Scientist: What stands out at this site on the ribonuclease VapC from a Bacillota bacterium?

Colleague: An arginine in a loop, a positive charge beside a stretch of largely hydrophobic helical surface.

Scientist: Here is the target: MRAVKVFVDTSAWIALLALKDAHHIHAEGAFAGLLAGNALVVTSNYIVDETVTWLRMRAGYEVAVSFREIIYQSQECSRLHLAWITEPIERKAWELFTRHPGLKLSLTDCTTAVLAAQLKLHIWSYDSDFAAIGCSVWAD

And the starting design, a 67-residue minibinder: MEEEIKRLKKELDELKLKTVDVYLLFKFKEMQGVLTEEDEESYKEKMKKAKELIKEYRERIAELEAQ

Computed backbone of the complex, before any changes:
């Protein structure tokens, strides 16, 4: 039986990890449910970059370092798949970015959308723009 | 028999996955600075029990495969 694959974006990581985030309580329960359902956790190096940077600036050096260490350890034991944004994926993301000037999608969001289509992922995000471009959005 | 080995391997995989989840949740609490002494003691006990049980599964599987 194939496990559900859930992509965790920057907003979802921050909601889970920052105790004062407006979505923290929801994110805590959602993550526990994701684990209990044996879903494969997916994220990308671009998301890790954004999340580590945010944590460094808002939560502290040691929190930012710990987050990256946990991601890599989770991949080593196959609990998480860390997808790398390759040059072809970045080019497709750029095309998507330029096609939607009216949406507030970052280039990183567009790389997430391209990955989600290729890997048939459901995206866990507190940003609503993914549904607007036809992505499958995960709901716990 | 082969069905018993397959069943035990599936159970071992599930145990490993649960063990990773315990580790992951503990590490997030540690990172957030909200671990209690009870959290640390509970974690150590859960990991000790998991290590013992994983070893038992591996030994049983190895014994059956040698037959």
């Amino acid at each position: 039986m194939r496990a559900v694959k859930v992509f965790v974006d920057t907003s979802a990581w921050i909601a889970l990890l920052a105790l004062k985030d407006a979505h923290h309580i929801h994110a805590e329960g959602a993550f526990a449910g994701l684990l209990a359902g044996n879903a494969l956790v997916v994220t990308s190096n671009y998301i890790v970059d954004e999340t580590v940077t945010w944590l460094r600036m808002r939560a502290g050096y040691e929190v930012a370092v710990s987050f990256r260490e946990i991601i890599y350890q989770s991949q080593e034991c196959s609990r998480l798949h860390l997808a790398w944004i390759t040059e072809p994926i970045e080019r497709k993301a750029w095309e998507l970015f330029t096609r939607h000037p009216g949406l507030k999608l970052s280039l990183t969001d567009c790389t997430t959308a391209v990955l989600a289509a290729q890997l048939k992922l459901h995206i866990w995000s507190y940003d609503s723009d993914f549904a607007a471009i036809g992505c499958s959005v995960w709901a716990d | 028999m082969e069905e018993e080995i397959k069943r035990l391997k599936k159970e071992l995989d599930e145990l490993k996955l649960k063990t990773v989840d315990v580790y992951l949740l503990f590490k997030f609490k540690e990172m957030q600075g909200v671990l209690t002494e009870e959290d640390e003691e509970s974690y150590k006990e859960k990991m000790k029990k998991a290590k013992e049980l994983i070893k038992e599964y591996r030994e049983r599987i190895a014994e059956l495969e040698a037959q």

Colleague: The binder's first helix lies across that surface and reaches the arginine, Arg79. All the structures and binding effects here come from computation, not measurement.

Scientist: What happens when the binder's aspartate 21 goes to tyrosine?

Colleague: The variant is predicted to bind much worse. Asp21 rests against the target's Leu35 and forms a salt bridge with Arg79, while the tyrosine version has no reliable placement. Losing the negative charge is a likely cause, and the bulky ring may add to it.

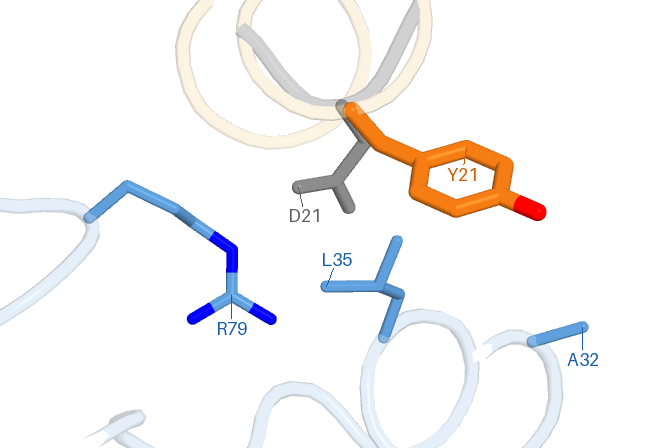
Aspartate 21 to tyrosine, overlaid on the earlier pose near Leu35 and Arg79, with the old side chain gray, the new one orange and target residues blue. The close-ups each come from a single predicted structure, whose polar contacts are dashed; the text follows the consensus of the predictions, so the two can differ.

Scientist: And valine 20 to methionine, next door?

Colleague: That is predicted to bind better, and it becomes the running best. Val20 touches the target's Cys77 and Arg79. Methionine keeps both and extends to Gln73 and Ser74, so its longer, flexible chain seems to cover surface that valine cannot reach. Elsewhere, the binder's Tyr23 settles against Gln73, while its Leu24 and Leu25 lose contact with the target's Phe31.

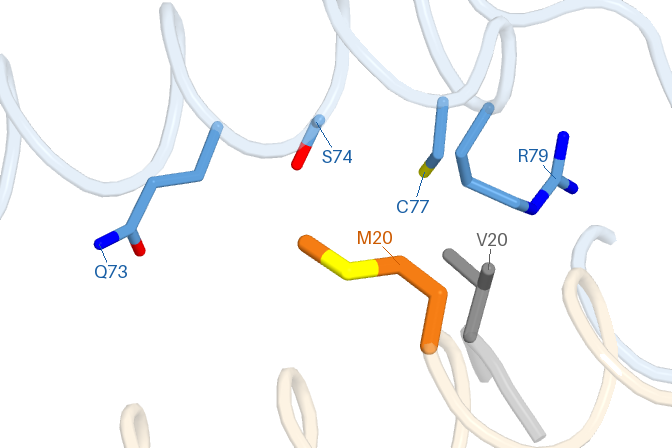
Valine 20 to methionine, with the target's Gln73, Ser74, Cys77 and Arg79.

Scientist: With Met20 in place, what about tyrosine 23 to lysine?

Colleague: Predicted binding improves, so Lys23 joins the running best. Tyrosine lies against the target's Gln73 and hydrogen bonds to it. Lysine keeps a hydrogen bond there and lays its carbon chain on Ile70. The binder's Leu24 also picks up Ile70, its Leu25 regains the target's Phe31, and its Phe28 reaches Trp13. A slimmer side chain may let the whole helix seat more closely.

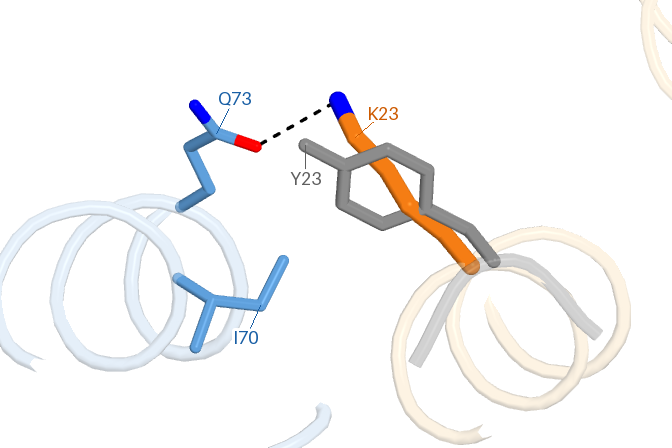
Tyrosine 23 to lysine, beside the target's Ile70 and Gln73.

Scientist: How does leucine 25 to valine fare?

Colleague: It is predicted to bind about the same, and leucine stays. Leu25 sits against the target's Phe31 and Leu35, whereas the shorter valine only grazes Leu35. Apparently the interface can spare some of that packing.

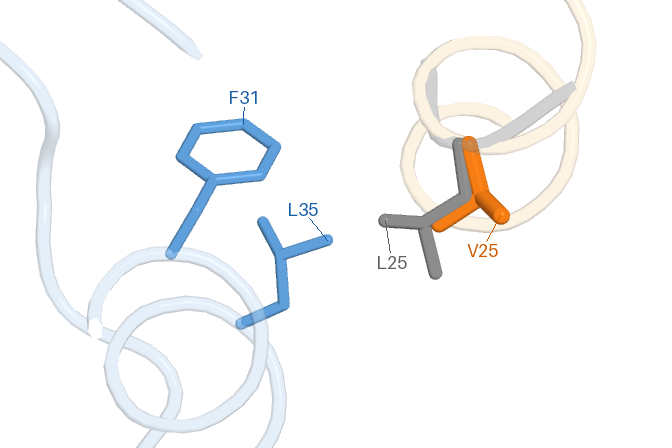
Leucine 25 to valine, near the target's Phe31 and Leu35.

Scientist: Farther along the helix, what does methionine 31 to phenylalanine do?

Colleague: The prediction is much worse binding. Met31 nestles among the target's Leu17, Val63, Ser66, Phe67 and Ile70, and phenylalanine touches the same residues, so those contacts alone don't explain it. However, the binder's Leu24 loses Ile70 and its Gln32 loses the target's Leu17. Perhaps the rigid ring nudges the helix where methionine can bend to fit.

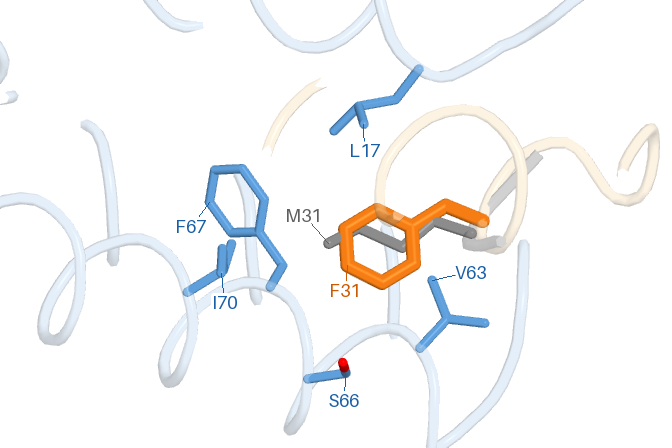
Methionine 31 to phenylalanine, among the target's Leu17, Val63, Ser66, Phe67 and Ile70.

Scientist: And methionine 31 to alanine?

Colleague: This too is predicted to bind much worse, so Met31 remains. Alanine only brushes the target's Leu17, Val63, Ser66 and Ile70, probably leaving the pocket underfilled. The binder's Leu17 and Leu24 gain contacts, but its Met20 comes away from Gln73, Ser74 and Arg79. Together, the phenylalanine and alanine variants suggest that both shape and size matter here.

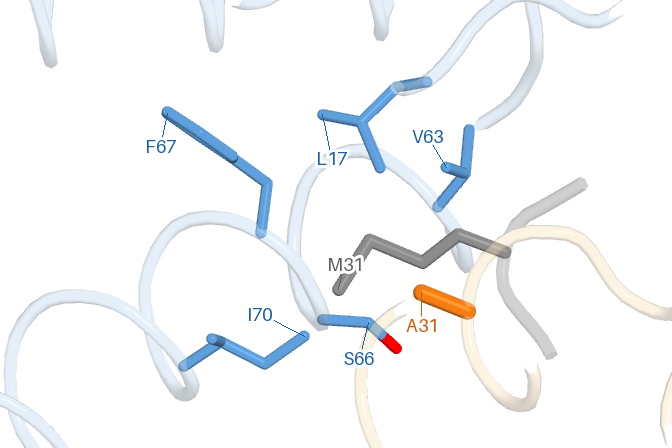
Methionine 31 to alanine, among the target's Leu17, Val63, Ser66, Phe67 and Ile70.

Scientist: What comes of leucine 25 to glutamine?

Colleague: Far worse binding is predicted. Leucine's contacts with the target's Phe31 and Leu35 give way to a complex that cannot be modelled with confidence. Since valine is tolerated with little contact, lost packing is unlikely to be the whole reason. More plausibly, a polar amide is costly against these hydrophobic side chains.

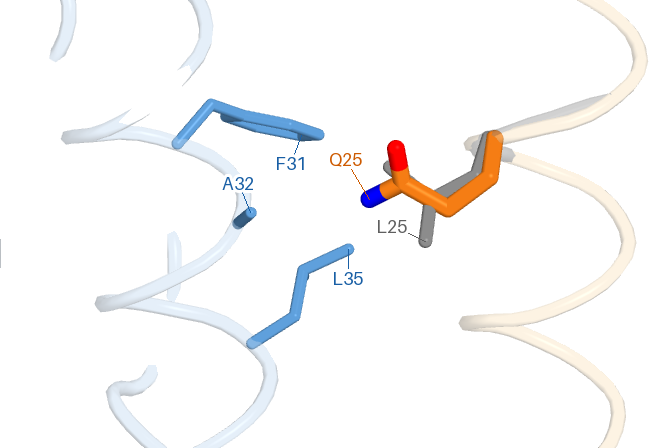
Leucine 25 to glutamine, overlaid on the earlier pose near the target's Phe31, Ala32 and Leu35.

Scientist: Suppose we take phenylalanine 28 to isoleucine.

Colleague: Predicted binding is essentially unchanged, and the running best keeps phenylalanine. Its ring meets the target's Trp13, Leu16, Leu17 and Phe31. Isoleucine holds all of those except Trp13, which suggests this patch accepts a branched hydrophobic chain as readily as an aromatic one.

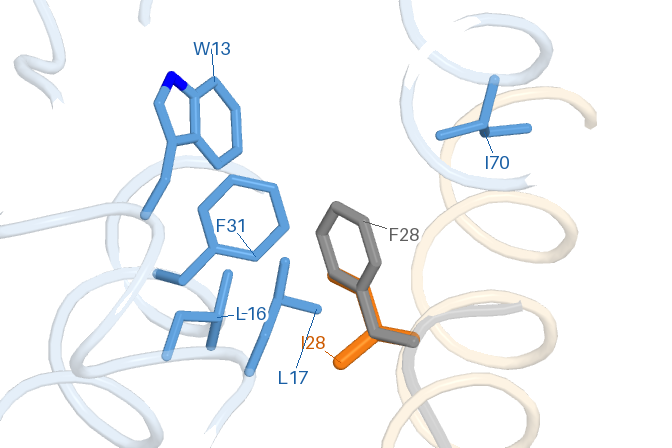
Phenylalanine 28 to isoleucine, with the target's Trp13, Leu16, Leu17, Phe31 and Ile70.

Scientist: What about glutamate 14 to aspartate, earlier in the helix?

Colleague: It makes no real difference to predicted binding, and Glu14 stays. Neither side chain has a lasting contact with the target, and the swap preserves the charge, so there is little for the interface to notice.

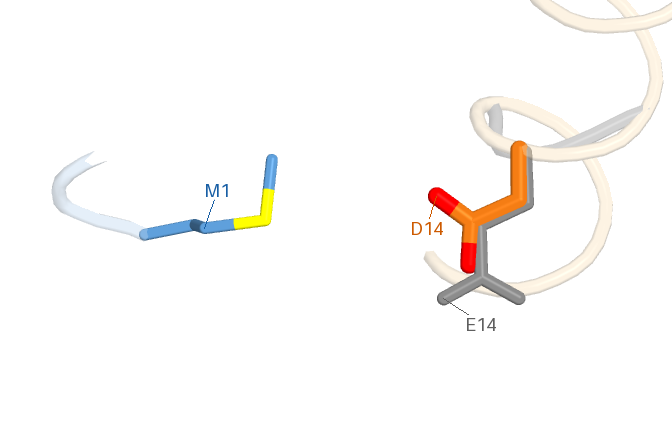
Glutamate 14 to aspartate, with the target's Met1.

Scientist: And leucine 24 to glutamine?

Colleague: That variant is predicted to bind far worse. Leu24 lies on the target's Ile70, in the middle of the binding face, and with glutamine no dependable arrangement emerges. Burying an amide there would probably strip its water without supplying good hydrogen-bond partners.

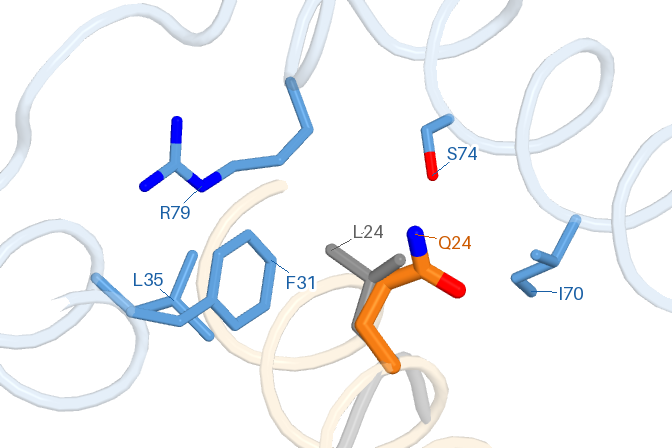
Leucine 24 to glutamine, overlaid on the earlier pose near the target's Phe31, Leu35 and Ile70.

Scientist: How does phenylalanine 28 to tryptophan turn out?

Colleague: Much worse, in terms of predicted binding. Phenylalanine fits against the target's Trp13, Leu16, Leu17 and Phe31, but tryptophan leaves the binder's position uncertain. Given that the smaller isoleucine is accepted, the double ring may simply need more room than there is.

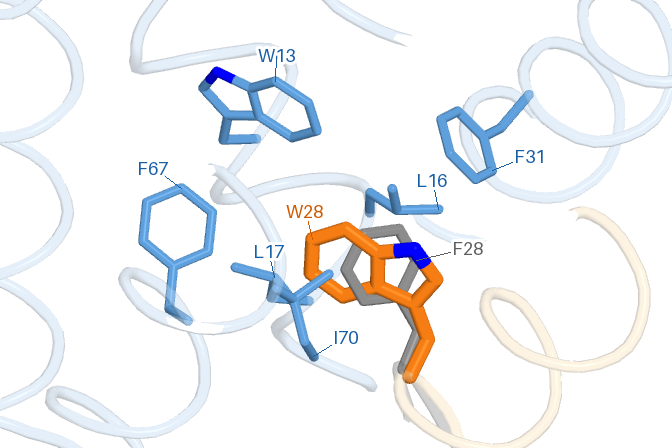
Phenylalanine 28 to tryptophan, with the target's Trp13, Leu16, Leu17 and Phe31.

Scientist: What if leucine 24 goes to lysine?

Colleague: Binding is predicted to be much worse, and Leu24 is retained. In place of leucine's contact with the target's Ile70, there is no trustworthy model of the complex. As with glutamine, a polar tip seems unwelcome, and this one brings a positive charge into the neighborhood of Arg79. Lysine suits position 23, perhaps because its tip has Gln73 to bond with there.

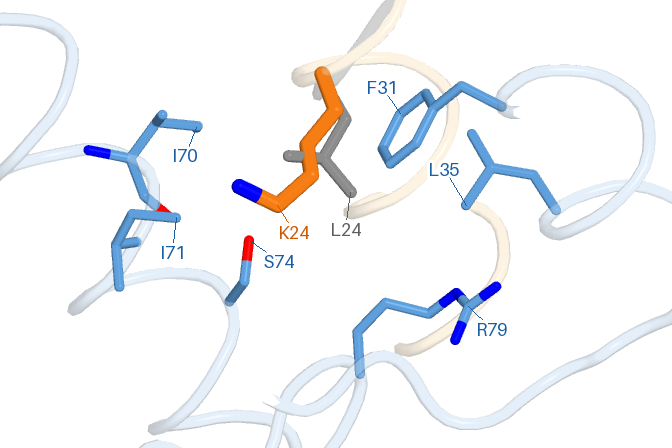
Leucine 24 to lysine, overlaid on the earlier pose near the target's Phe31, Ile70 and Arg79.

Scientist: What about the binder's leucine 17 to isoleucine?

Colleague: The swap is predicted to bind better and enters the running best, alongside Met20 and Lys23. Both side chains rest against the target's Arg79, so the contacts don't account for the gain. Isoleucine branches closer to the backbone and might fit the arginine's carbon chain more snugly, but that is conjecture.

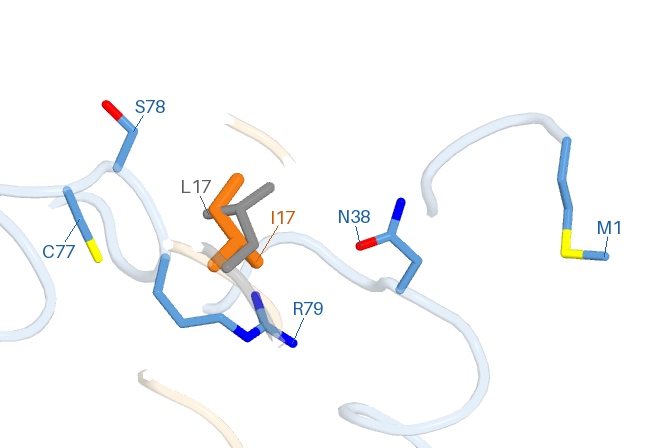
The binder's leucine 17 to isoleucine, near the target's Asn38, Cys77, Ser78 and Arg79.

Scientist: On that design, what does aspartate 21 to leucine do?

Colleague: It is predicted to bind far worse, so Asp21 stays. Aspartate touches the target's Leu35 and Arg79 and pairs with the arginine's charge, whereas leucine yields no convincing placement. Leucine is much closer to aspartate in size than tyrosine is, which points to the missing salt bridge as the problem they share.

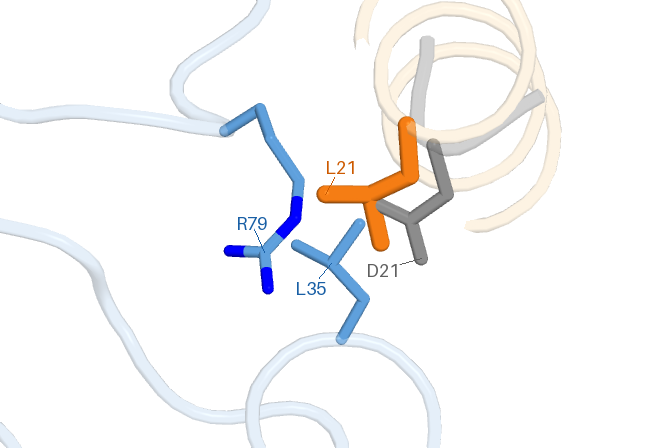
Aspartate 21 to leucine, overlaid on the earlier pose beside the target's Leu35 and Arg79.

Scientist: And phenylalanine 28 to valine?

Colleague: Predicted binding holds about level, and Phe28 is kept. Like isoleucine, valine gives up the target's Trp13 while still touching Leu16, Leu17 and Phe31. The binder's Leu24 also gains Leu35, and its Gln32 forms a hydrogen bond with the target's Glu28, which may offset the loss. This position appears to tolerate shrinking more easily than growing.

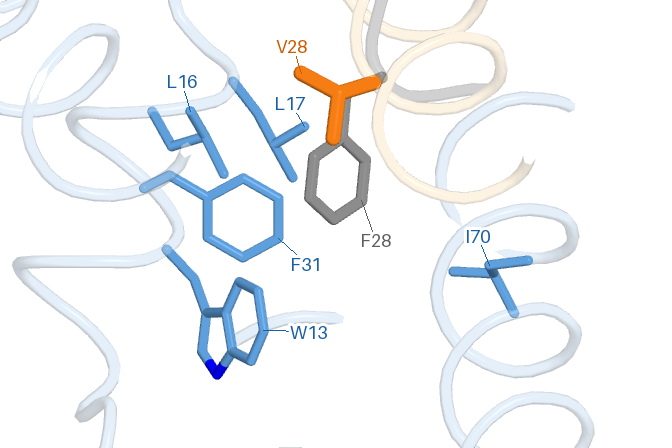
Phenylalanine 28 to valine, with the target's Trp13, Leu16, Leu17 and Phe31.

Scientist: What happens with methionine 31 to glutamate?

Colleague: The variant is predicted to bind much worse and is set aside. Methionine sits among the target's Leu17, Val63, Ser66 and Phe67, and with glutamate the complex has no credible model. The side chains are of broadly similar length, so the likely trouble is a negative charge in a mostly nonpolar pocket.

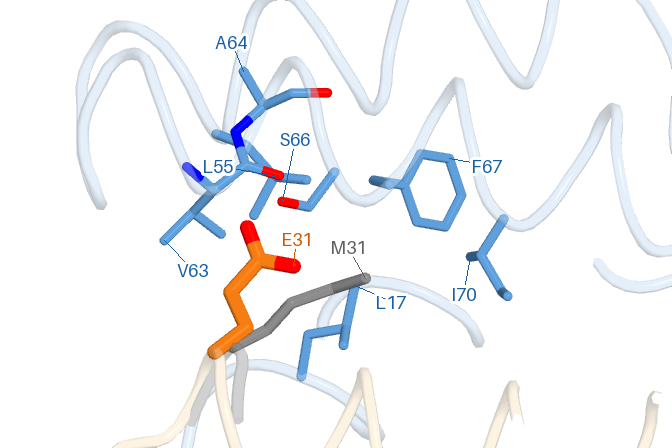
Methionine 31 to glutamate, overlaid on the earlier pose among the target's Leu17, Val63, Ser66 and Phe67.

Scientist: How about leucine 25 to phenylalanine?

Colleague: Neither better nor worse binding is predicted, so leucine remains. The ring keeps the target's Phe31 and Leu35 and adds Ala32. Meanwhile the binder's Phe28 loses Trp13, and its Met31 and Gln32 lose the target's Leu17, so the gains and losses may cancel. With valine tolerated and glutamine not, hydrophobicity seems to matter more here than size.

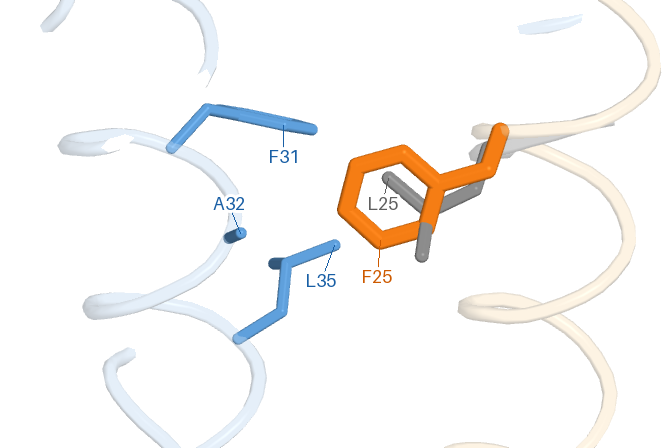
Leucine 25 to phenylalanine, beside the target's Phe31, Ala32 and Leu35.

Scientist: Which design comes out best overall?

Colleague: The one carrying leucine 17 to isoleucine, valine 20 to methionine and tyrosine 23 to lysine. It is predicted to bind far better than the start, with a confidently modelled interface. Its sequence is: MEEEIKRLKKELDELKIKTMDVKLLFKFKEMQGVLTEEDEESYKEKMKKAKELIKEYRERIAELEAQ

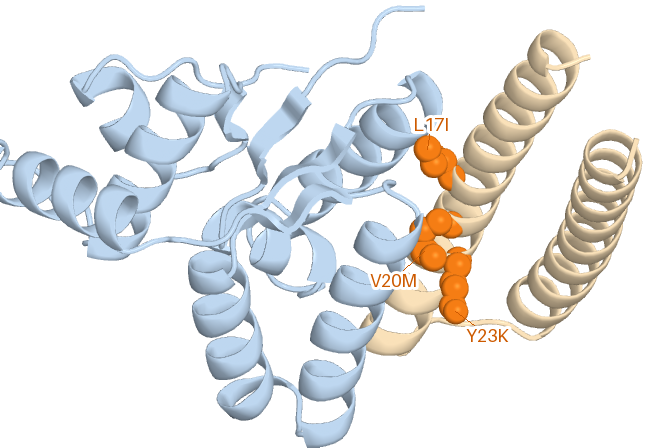
The whole final complex, with the target pale blue, the binder pale orange and the side chains that differ from the start as orange spheres.

Scientist: So what does this target want from a binder?

Colleague: The predictions favor one helix with a hydrophobic face and well-placed polar partners. Around the target's Arg79, they favor the binder's Asp21 for the salt bridge, Ile17 against the arginine, and Met20 stretching to Gln73, Ser74 and Cys77. Lys23 bonds to Gln73 and, with Lys27, lies on Ile70. At the other end, Gln32 bonds to the backbone of the target's Leu16, though no swap probes Lys27 or Gln32.

Between them, the predictions favor leucine at binder position 24, a hydrophobic side chain of flexible size at 25, one no larger than phenylalanine at 28, and methionine in the pocket at 31. They disfavor removing the charge at 21, putting polar groups at 24 or 25, placing tryptophan at 28, and replacing Met31 with something tiny, rigidly bulky or charged.